# Side-chain replacements in a minibinder against a YbaB/EbfC family protein

The target was a YbaB/EbfC DNA-binding family protein from Microbacteriaceae.

Target sequence: MPQDEGRIVDRFLRSLERAPGVRVVDADGLVLQVTAPDGRIVEVRVEEEALLANAREVAADSTLHGLAGSDTLDRSFTLLFLHLQTAVTDSSRQPARLRCTAQGVVPDDGRIGMLPA

Starting binder sequence: PSKFFPSFKSREELRRFRRRLRLAGSFIIDDLREEGDEERAEEIAQDTRELQAAAVRRFRRRRRQ

Co-folded model of the target and the binder:
């Protein structure tokens, strides 16, 4: 594993190199394209705060301690990855852009939400 | 605020989450197998099974409220 473990973002980006259906389009902005099972492509912006919050949640939640291997950070990436795929799979709501935040996945464009002030 | 792994307030919420997780996992696994990456496909399959089990455990613990 890489030795820059102080940068959760770098670990996350490397975990995505073997994640089918996900393509990194902006590594600095953590912008991904996630392909839903129906073939639609959804753009997802991942906040660094979401990565940190998810890692803390996995470390603290005993129901998740059996999840994937011996590394809490890898467990948190697996959970996040599957959560993103679940979010883009919801056909009742398919916004063009999503934002993955510490509180969950929300719409990230003006098509569904309000315009910026 | 919801977390990435929600608390299930009803058996219906648990069933819906598990179904969506199964569908997403199957989609990913199928893509990996088409690319010939059987090792990664098996890793995701195992993680999906573990998340399924964790969802059930979390629901059972909530019932003690």
């Amino acid at each position: 594993m890489p030795q820059d473990e102080g940068r959760i973002v770098d670990r996350f980006l490397r975990s995505l190199e073997r994640a089918p259906g996900v393509r990194v389009v902006d590594a600095d902005g953590l912008v991904l394209q996630v392909t839903a099972p129906d073939g639609r492509i959804v753009e997802v912006r991942v906040e660094e705060e979401a990565l940190l919050a998810n890692a803390r949640e996995v470390a603290a939640d005993s129901t998740l301690h059996g999840l994937a291997g011996s590394d809490t950070l890898d467990r948190s990436f697996t959970l996040l990855f599957l959560h993103l795929q679940t979010a883009v799979t919801d056909s009742s709501r398919q916004p063009a852009r999503l934002r993955c935040t510490a509180q969950g996945v929300v719409p990230d464009d003006g098509r569904i939400g309000m315009l910026p002030a | 605020p919801s977390k990435f792994f929600p608390s299930f307030k009803s058996r219906e919420e648990l069933r819906r989450f598990r179904r969506r997780l199964r569908l997403a996992g199957s989609f990913i696994i199928d893509d990996l197998r088409e690319e010939g990456d059987e090792e990664r496909a098996e890793e995701i399959a195992q993680d999906t099974r573990e998340l399924q089990a964790a969802a059930v455990r979390r629901f059972r613990r909530r019932r003690r409220q």

All structures here were modelled, so every contact and binding outcome is a prediction rather than a measurement.

## Design 1: p.Ile28Ser

The p.Ile28Ser replacement was predicted to leave the binder less able to bind the target. It exchanged a branched hydrocarbon in the first helix for a small polar side chain. Neither version had a reliable placement on the target, so contacts could not explain the loss. The starting binder remained the incumbent, the best design so far.

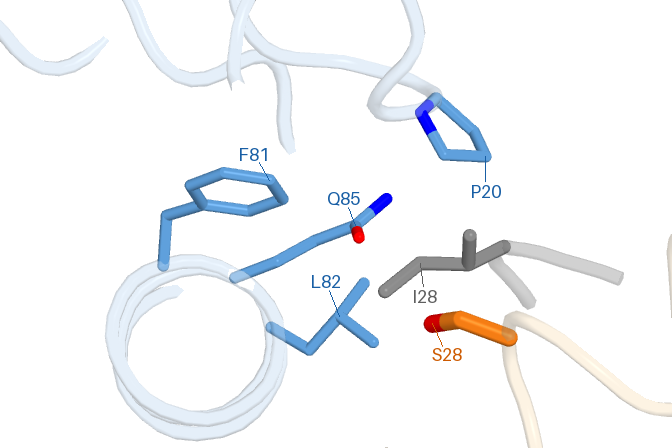
The p.Ile28Ser site, with the old side chain in gray, the new one in orange, and target Pro20, Phe81, Leu82 and Gln85 in blue. Each close-up shows one of several predicted models, with close polar atoms joined by dashes; only those that persist from model to model count as bonds in the text.

## Design 2: p.Phe27Trp and p.Ile44Glu

With p.Phe27Trp and p.Ile44Glu included, the binder was expected to underperform the incumbent. One enlarged an aromatic ring in the first helix, and the other put a charge in place of a hydrophobic group in the second. The binding mode stayed uncertain, neither replacement could be blamed alone, and both were dropped.

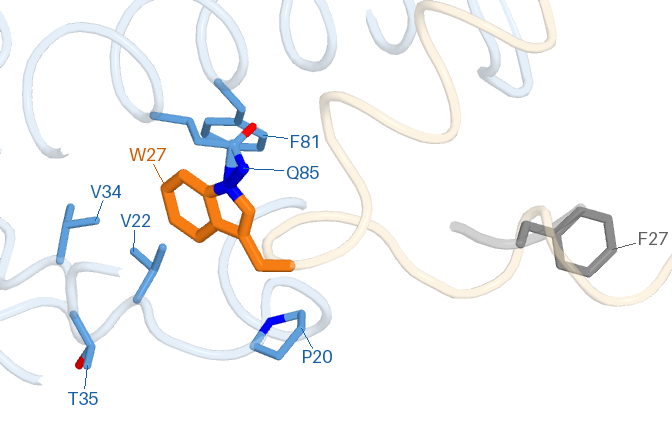
The p.Phe27Trp site near target Pro20, Thr35, Phe81 and Gln85, with the old binder laid onto the new pose.

## Design 3: p.Pro1Ile and p.Arg61Asn

The variant carrying p.Pro1Ile and p.Arg61Asn was predicted to bind less avidly than the incumbent. It changed the binder's first residue and removed a positive charge late in the second helix. No dependable interface emerged to explain the result, and the pair was discarded.

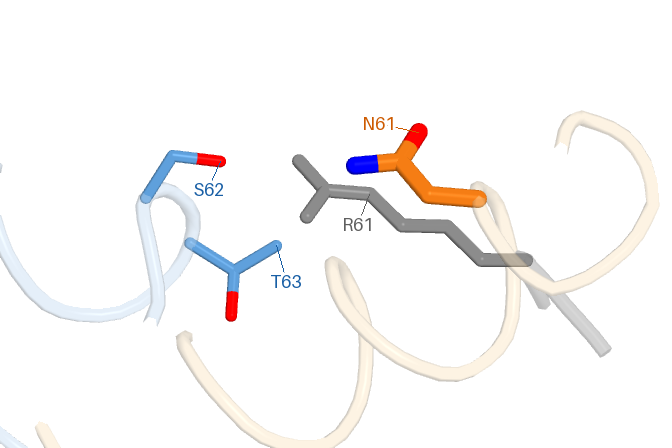
The p.Arg61Asn site beside target Ser62 and Thr63.

## Design 4: p.Leu32Glu

Given p.Leu32Glu, the binder was expected to bind the target worse than the incumbent. Glutamate is costly to bury, so it may have disturbed hydrophobic packing around the first helix, although there were no trustworthy contacts to support that inference. Leucine stayed.

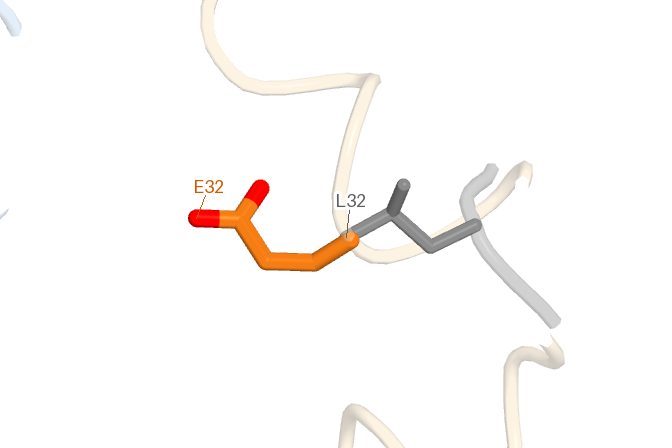
The p.Leu32Glu site, with the old binder laid onto the new pose and no target residue close enough to draw.

## Design 5: p.Arg20Asn, p.Phe27Tyr and p.Ile28Asp

Together, p.Arg20Asn, p.Phe27Tyr and p.Ile28Asp were predicted to reduce affinity relative to the incumbent. The first helix lost a positive charge, gained a ring hydroxyl and traded a hydrophobic side chain for an acid. The models settled on no clear docking, the three effects could not be separated, and the set was rejected.

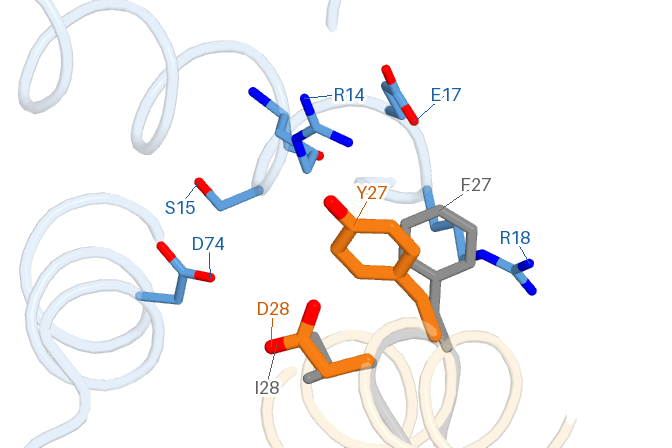
The p.Phe27Tyr and p.Ile28Asp sites near target Arg14, Glu17, Arg18 and Asp74, with the old binder laid onto the new pose.

## Design 6: p.Phe4Lys, p.Ala24Val and p.Arg58Gln

The combination of p.Phe4Lys, p.Ala24Val and p.Arg58Gln was modelled as leaving the binder less able to bind. The opening loop traded a ring for a charge, the first helix gained bulk, and the second lost a charge. With the placement still unresolved, the cause was unclear, and none was kept.

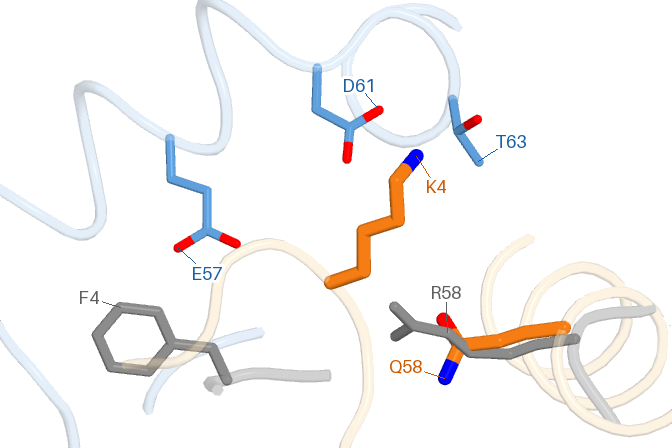
The p.Phe4Lys and p.Arg58Gln sites with target Glu57, Asp61 and Thr63, the old binder overlaid on the new pose.

## Design 7: p.Asp47Val

With p.Asp47Val included, the binder was expected to track the incumbent closely. Swapping an acid for a small hydrophobic group in the second helix produced no well-defined interface. A tie did not displace the incumbent, so aspartate remained.

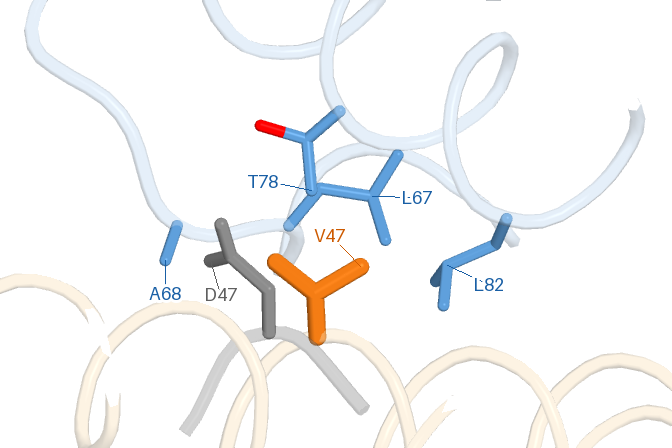
The p.Asp47Val site with target Leu67, Ala68, Thr78 and Leu82.

## Design 8: p.Glu50Gln, p.Arg58Pro and p.Arg61Thr

The variant with p.Glu50Gln, p.Arg58Pro and p.Arg61Thr was predicted to bind less avidly than the incumbent. All three removed charges from the second helix. Proline lacks the backbone hydrogen-bond donor that helices rely on and may have frayed this one, but it was not tested alone and no reliable contacts were available. The set was dropped.

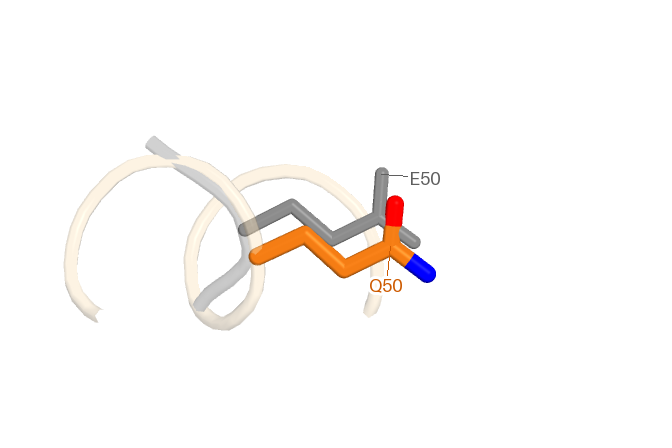
The p.Glu50Gln site, with the old binder overlaid on the new pose and no target residue within drawing range.

## Design 9: p.Arg20Asn

Given p.Arg20Asn alone, the binder was predicted to bind the target far better than the incumbent. For the first time it took up a well-defined position, with Asn20 in its first helix resting against target Thr89 and Asp90.

Arginine might seem the natural partner for an aspartate, but a short, neutral amide may have let the helix sit closer. That remained an inference, since the arginine's own contacts were unknown. The same replacement had appeared in design 5, where its two companions evidently masked the benefit. This design became the incumbent.

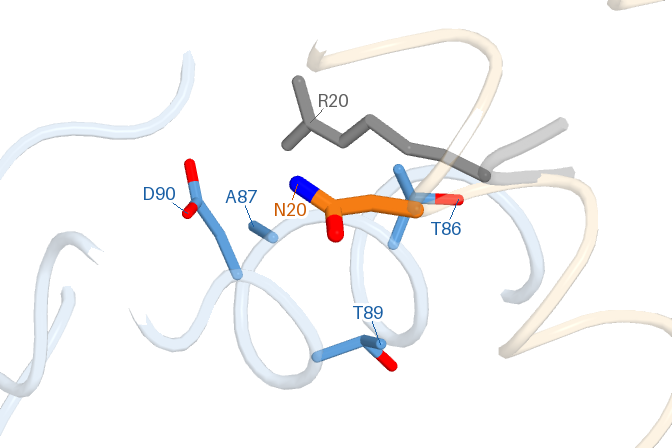
The p.Arg20Asn site with target Thr86, Ala87, Thr89 and Asp90.

## Design 10: p.Phe4Tyr, p.Phe27Val and p.Asp31Phe

Compared with the incumbent, p.Phe4Tyr, p.Phe27Val and p.Asp31Phe were predicted to reduce affinity sharply. Binder Tyr4 kept the phenylalanine's contacts with target Asn54, Leu80 and His83 and added Leu79, but lost Cys100 and a backbone hydrogen bond to Glu57. Binder Val27 reached target Pro37 but no longer Ala36, while Phe31 met target Pro20 as the aspartate had.

The binder also shifted, separating its Arg16 from target Asp90 and its Phe17 from target Thr86. The damage thus seemed spread across the interface, and all three were discarded.

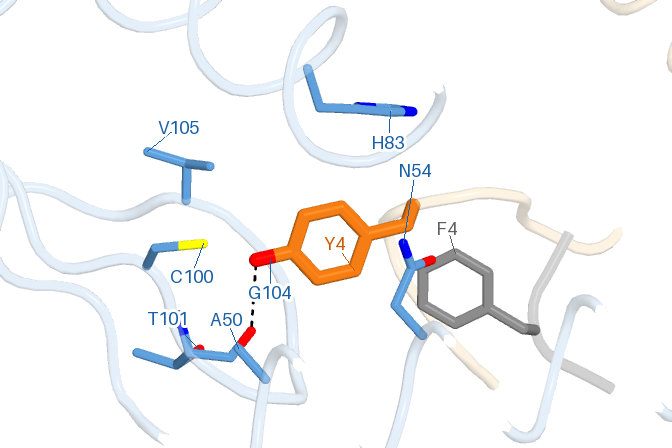
The p.Phe4Tyr site near target Asn54, His83 and Cys100, with the old binder laid onto the new pose.

## Design 11: p.Pro6Ile, p.Asn20Glu and p.Leu21Arg

The p.Pro6Ile, p.Asn20Glu and p.Leu21Arg replacements were predicted to leave the binder far less able to bind. Binder Pro6 had only grazed target His83, whereas Asn20 had lain against target Thr89 and Asp90, and Leu21 against target Thr86. The variant had no dependable placement. Repulsion between Glu20 and target Asp90, or burial of the Arg21 charge, could have contributed. The incumbent stood.

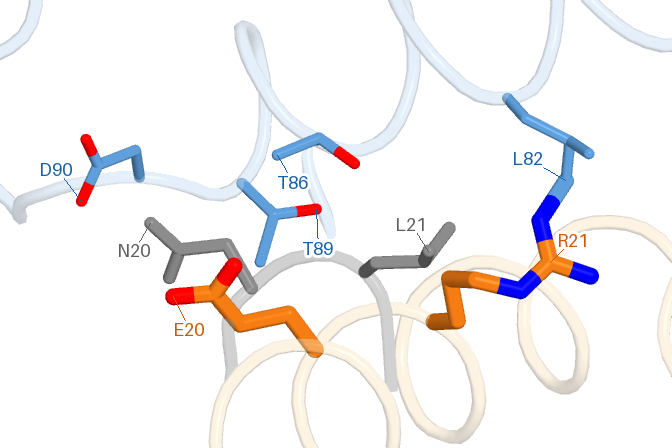
The p.Asn20Glu and p.Leu21Arg sites with target Leu82, Thr86, Thr89 and Asp90.

## Design 12: p.Ala24Thr

As long as it carried p.Ala24Thr, the binder was expected to fall far short of the incumbent. Ala24, in the first helix, had sat against target Gln85, and with threonine the defined binding mode disappeared. The spot may have had room for little more than a methyl group, and threonine's branching also suits helices less well. Alanine was retained.

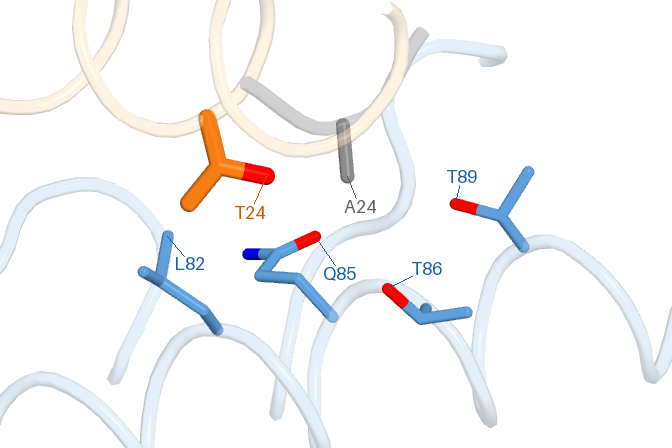
The p.Ala24Thr site with target Leu82, Gln85, Thr86 and Thr89.

## Design 13: p.Glu13Asp, p.Phe27Trp and p.Leu51Gln

The variant combining p.Glu13Asp, p.Phe27Trp and p.Leu51Gln was predicted to bind more avidly than the incumbent. Binder position 13 made no lasting target contact in either form. Trp27 lay against target Thr35 and Pro37, where phenylalanine had met Ala36 and Pro37. In the second helix, Gln51 exchanged leucine's contact with target Leu82 for one with Leu79 and a hydrogen bond to His83.

The binder moved, bringing its Leu21 onto target Leu82 and its Asp47 onto target Leu79, while its Leu32 left target Pro20. The broader ring and the new hydrogen bond were both plausible contributors, though neither was isolated. All three replacements entered the new incumbent.

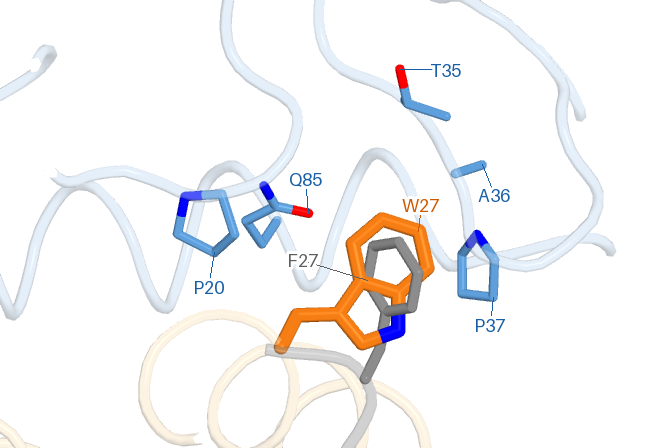
The p.Phe27Trp site with target Pro20, Thr35, Ala36, Pro37 and Gln85.

## Design 14: p.Phe4Leu, p.Leu21Val and p.Gln51Leu

Given p.Phe4Leu, p.Leu21Val and p.Gln51Leu, the binder was expected to bind far worse than the incumbent. Binder Leu4 still met target Asn54, Leu80 and His83, losing Gly104 but gaining a backbone hydrogen bond to His83. Val21 touched target Thr86 instead of Leu82, and Leu51 moved from target Leu79 to Leu82, giving up glutamine's hydrogen bond to His83.

Elsewhere, binder Lys3 gained a backbone hydrogen bond to target Glu57, Phe5 reached target Leu64, and Asn20 hydrogen-bonded to target Asp90. New contacts were therefore no guarantee of improvement, and the smaller side chains or the missing amide may have mattered more. None of the replacements was kept.

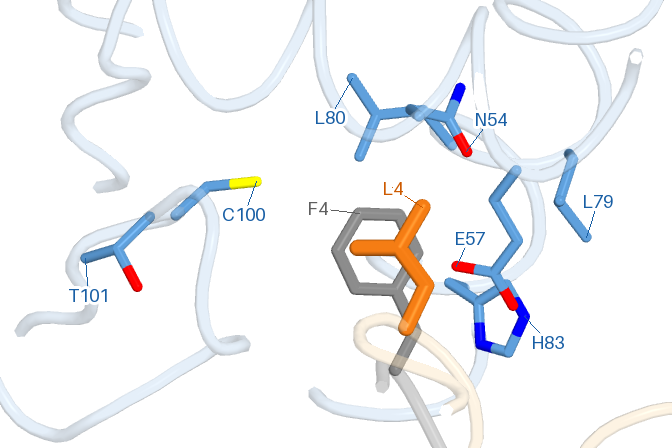
The p.Phe4Leu site with target Asn54, Glu57, Leu80 and His83.

## Design 15: p.Phe17Leu and p.Gly25Met

Relative to the incumbent, p.Phe17Leu and p.Gly25Met were predicted to reduce affinity greatly. In the first helix, Phe17 had rested on target His83 and Thr86, while Gly25 had just brushed target Leu82. The variant could not be placed reliably. Losing the ring may have weakened packing, or methionine may have crowded a close approach. Both were rejected.

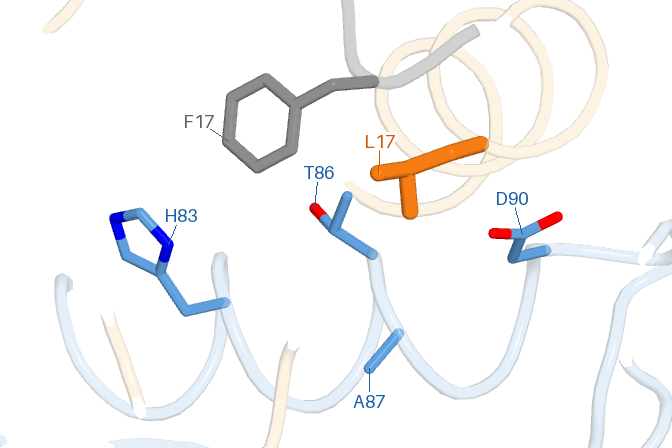
The p.Phe17Leu site with target His83, Thr86, Ala87 and Asp90, the variant laid onto the earlier pose.

## Design 16: p.Ile28Ser

In this incumbent, p.Ile28Ser was predicted to leave the binder far less able to bind. Binder Ile28 had nestled against target Pro20 and Phe81, and with serine no clear docking remained. A small hydroxyl-bearing side chain probably could not cover those nonpolar rings, so isoleucine stayed.

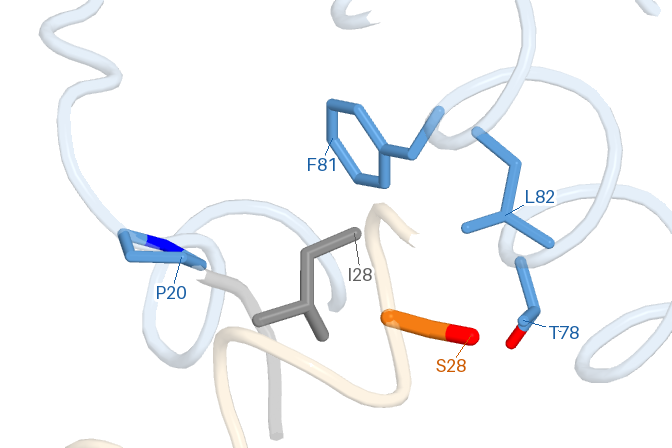
The p.Ile28Ser site with target Pro20, Thr78, Phe81 and Leu82, the variant laid onto the earlier pose.

## Design 17: p.Trp27Lys and p.Ile28Gly

With p.Trp27Lys and p.Ile28Gly included, the binder was expected to underperform the incumbent by a wide margin. Trp27 had covered target Thr35 and Pro37, and Ile28 target Pro20 and Phe81, but the variant had no settled position. Stripping hydrophobic bulk from neighboring residues probably undid this patch, and glycine may also have loosened the helix. The pair was dropped.

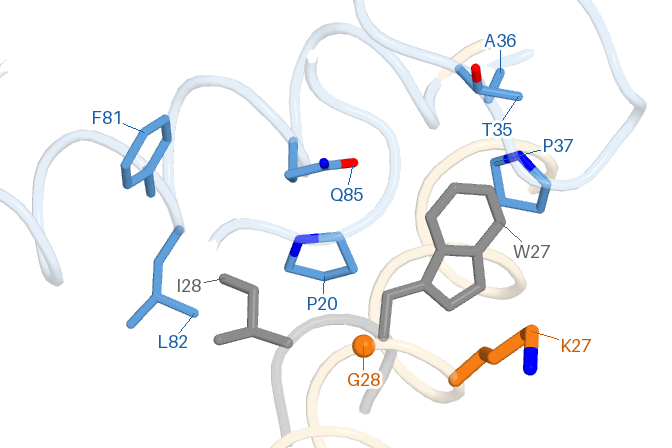
The p.Trp27Lys and p.Ile28Gly sites with target Pro20, Thr35, Pro37 and Phe81, the variant laid onto the earlier pose.

## Design 18: p.Lys3Arg and p.Arg40Phe

The variant with p.Lys3Arg and p.Arg40Phe was predicted to bind more avidly than the incumbent. In the opening loop, Lys3 had simply touched target Gln103. Arg3 lay against target Ala53, formed a salt bridge with Glu57 and hydrogen-bonded to the backbone of Ala102, consistent with arginine's ability to engage several partners at once.

In the second helix, Arg40 had formed a salt bridge with target Asp74 but sat near the like charge of target Arg18. Phe40 gave up the bridge, removed that likely repulsion and packed against target Arg18 and Thr78. Binder Leu32 also regained target Pro20. Either replacement could have driven the gain, and both passed into the new incumbent.

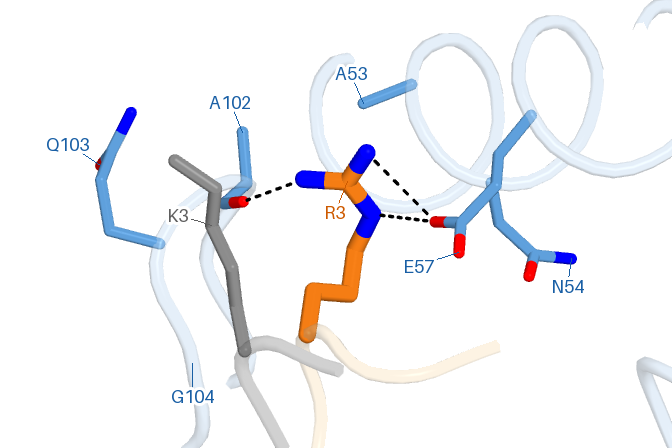
The p.Lys3Arg site with target Ala53, Glu57, Ala102 and Gln103.

## Design 19: p.Ile28Ser

Given p.Ile28Ser, the updated binder was predicted to bind far worse than the incumbent. Ile28 had contacted target Pro20, Phe81 and Gln85, and serine again left the binding mode undefined. The gains elsewhere apparently could not make up for this hydrophobic packing, and the replacement was rejected.

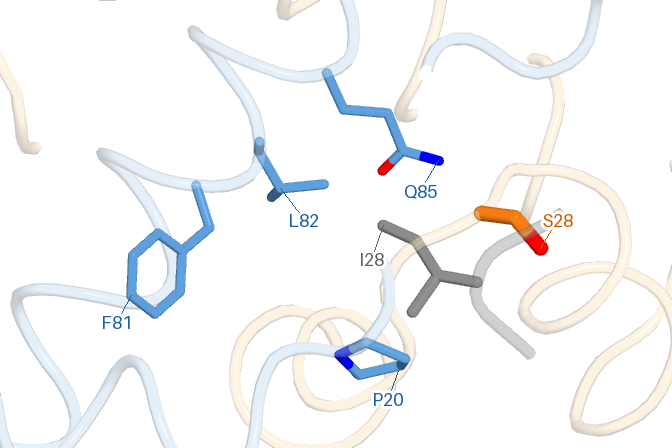
The p.Ile28Ser site with target Pro20, Phe81, Leu82 and Gln85.

## The resulting binder

Design 18 was the best overall, with a confidently modelled interface and far better predicted binding than the start. It carried p.Lys3Arg, p.Glu13Asp, p.Arg20Asn, p.Phe27Trp, p.Arg40Phe and p.Leu51Gln.

Final binder sequence: PSRFFPSFKSREDLRRFRRNLRLAGSWIIDDLREEGDEEFAEEIAQDTREQQAAAVRRFRRRRRQ

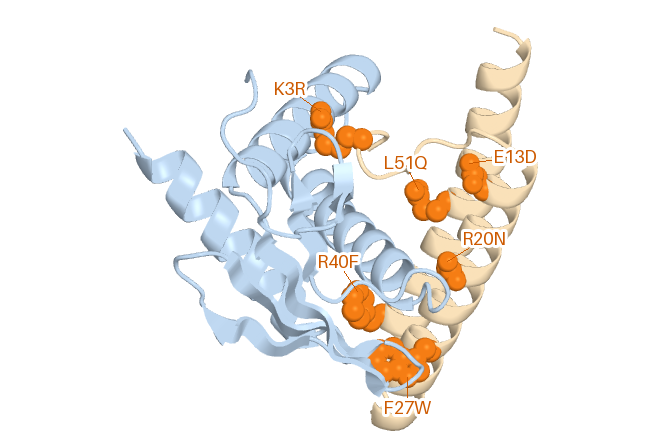
The whole final complex, with the target in pale blue, the binder in pale orange and side chains that differ from the start as orange spheres.

## What this target wants from a binder

The clearest predicted preferences came from single replacements in the binder's first helix. They favored a short, neutral asparagine at position 20 against target Thr89 and Asp90, a small alanine at 24 against target Gln85, and a hydrophobic isoleucine at 28 against target Pro20 and Phe81.

Evidence elsewhere came mostly from grouped replacements and was less certain. The favored binder had aromatic rings at position 4 against target Asn54, Leu80 and His83, at 17 against target His83 and Thr86, and at 27 across target Pro20, Gly21, Thr35, Pro37 and Gln85. Polar partners complemented this packing: Arg3 for target Glu57 and Gln51 for target His83. Target Arg18 was met by an uncharged ring at binder position 40 and a salt bridge from binder Asp37.

The predictions argued against arginine at binder position 20, threonine at 24, serine at 28 and glutamate in place of Leu32. More tentatively, they disfavored shrinking the aromatic residues or placing like charges beside target Arg18 and Asp90. Overall, they favored a close-fitting, largely hydrophobic helix face supported by well-matched polar groups.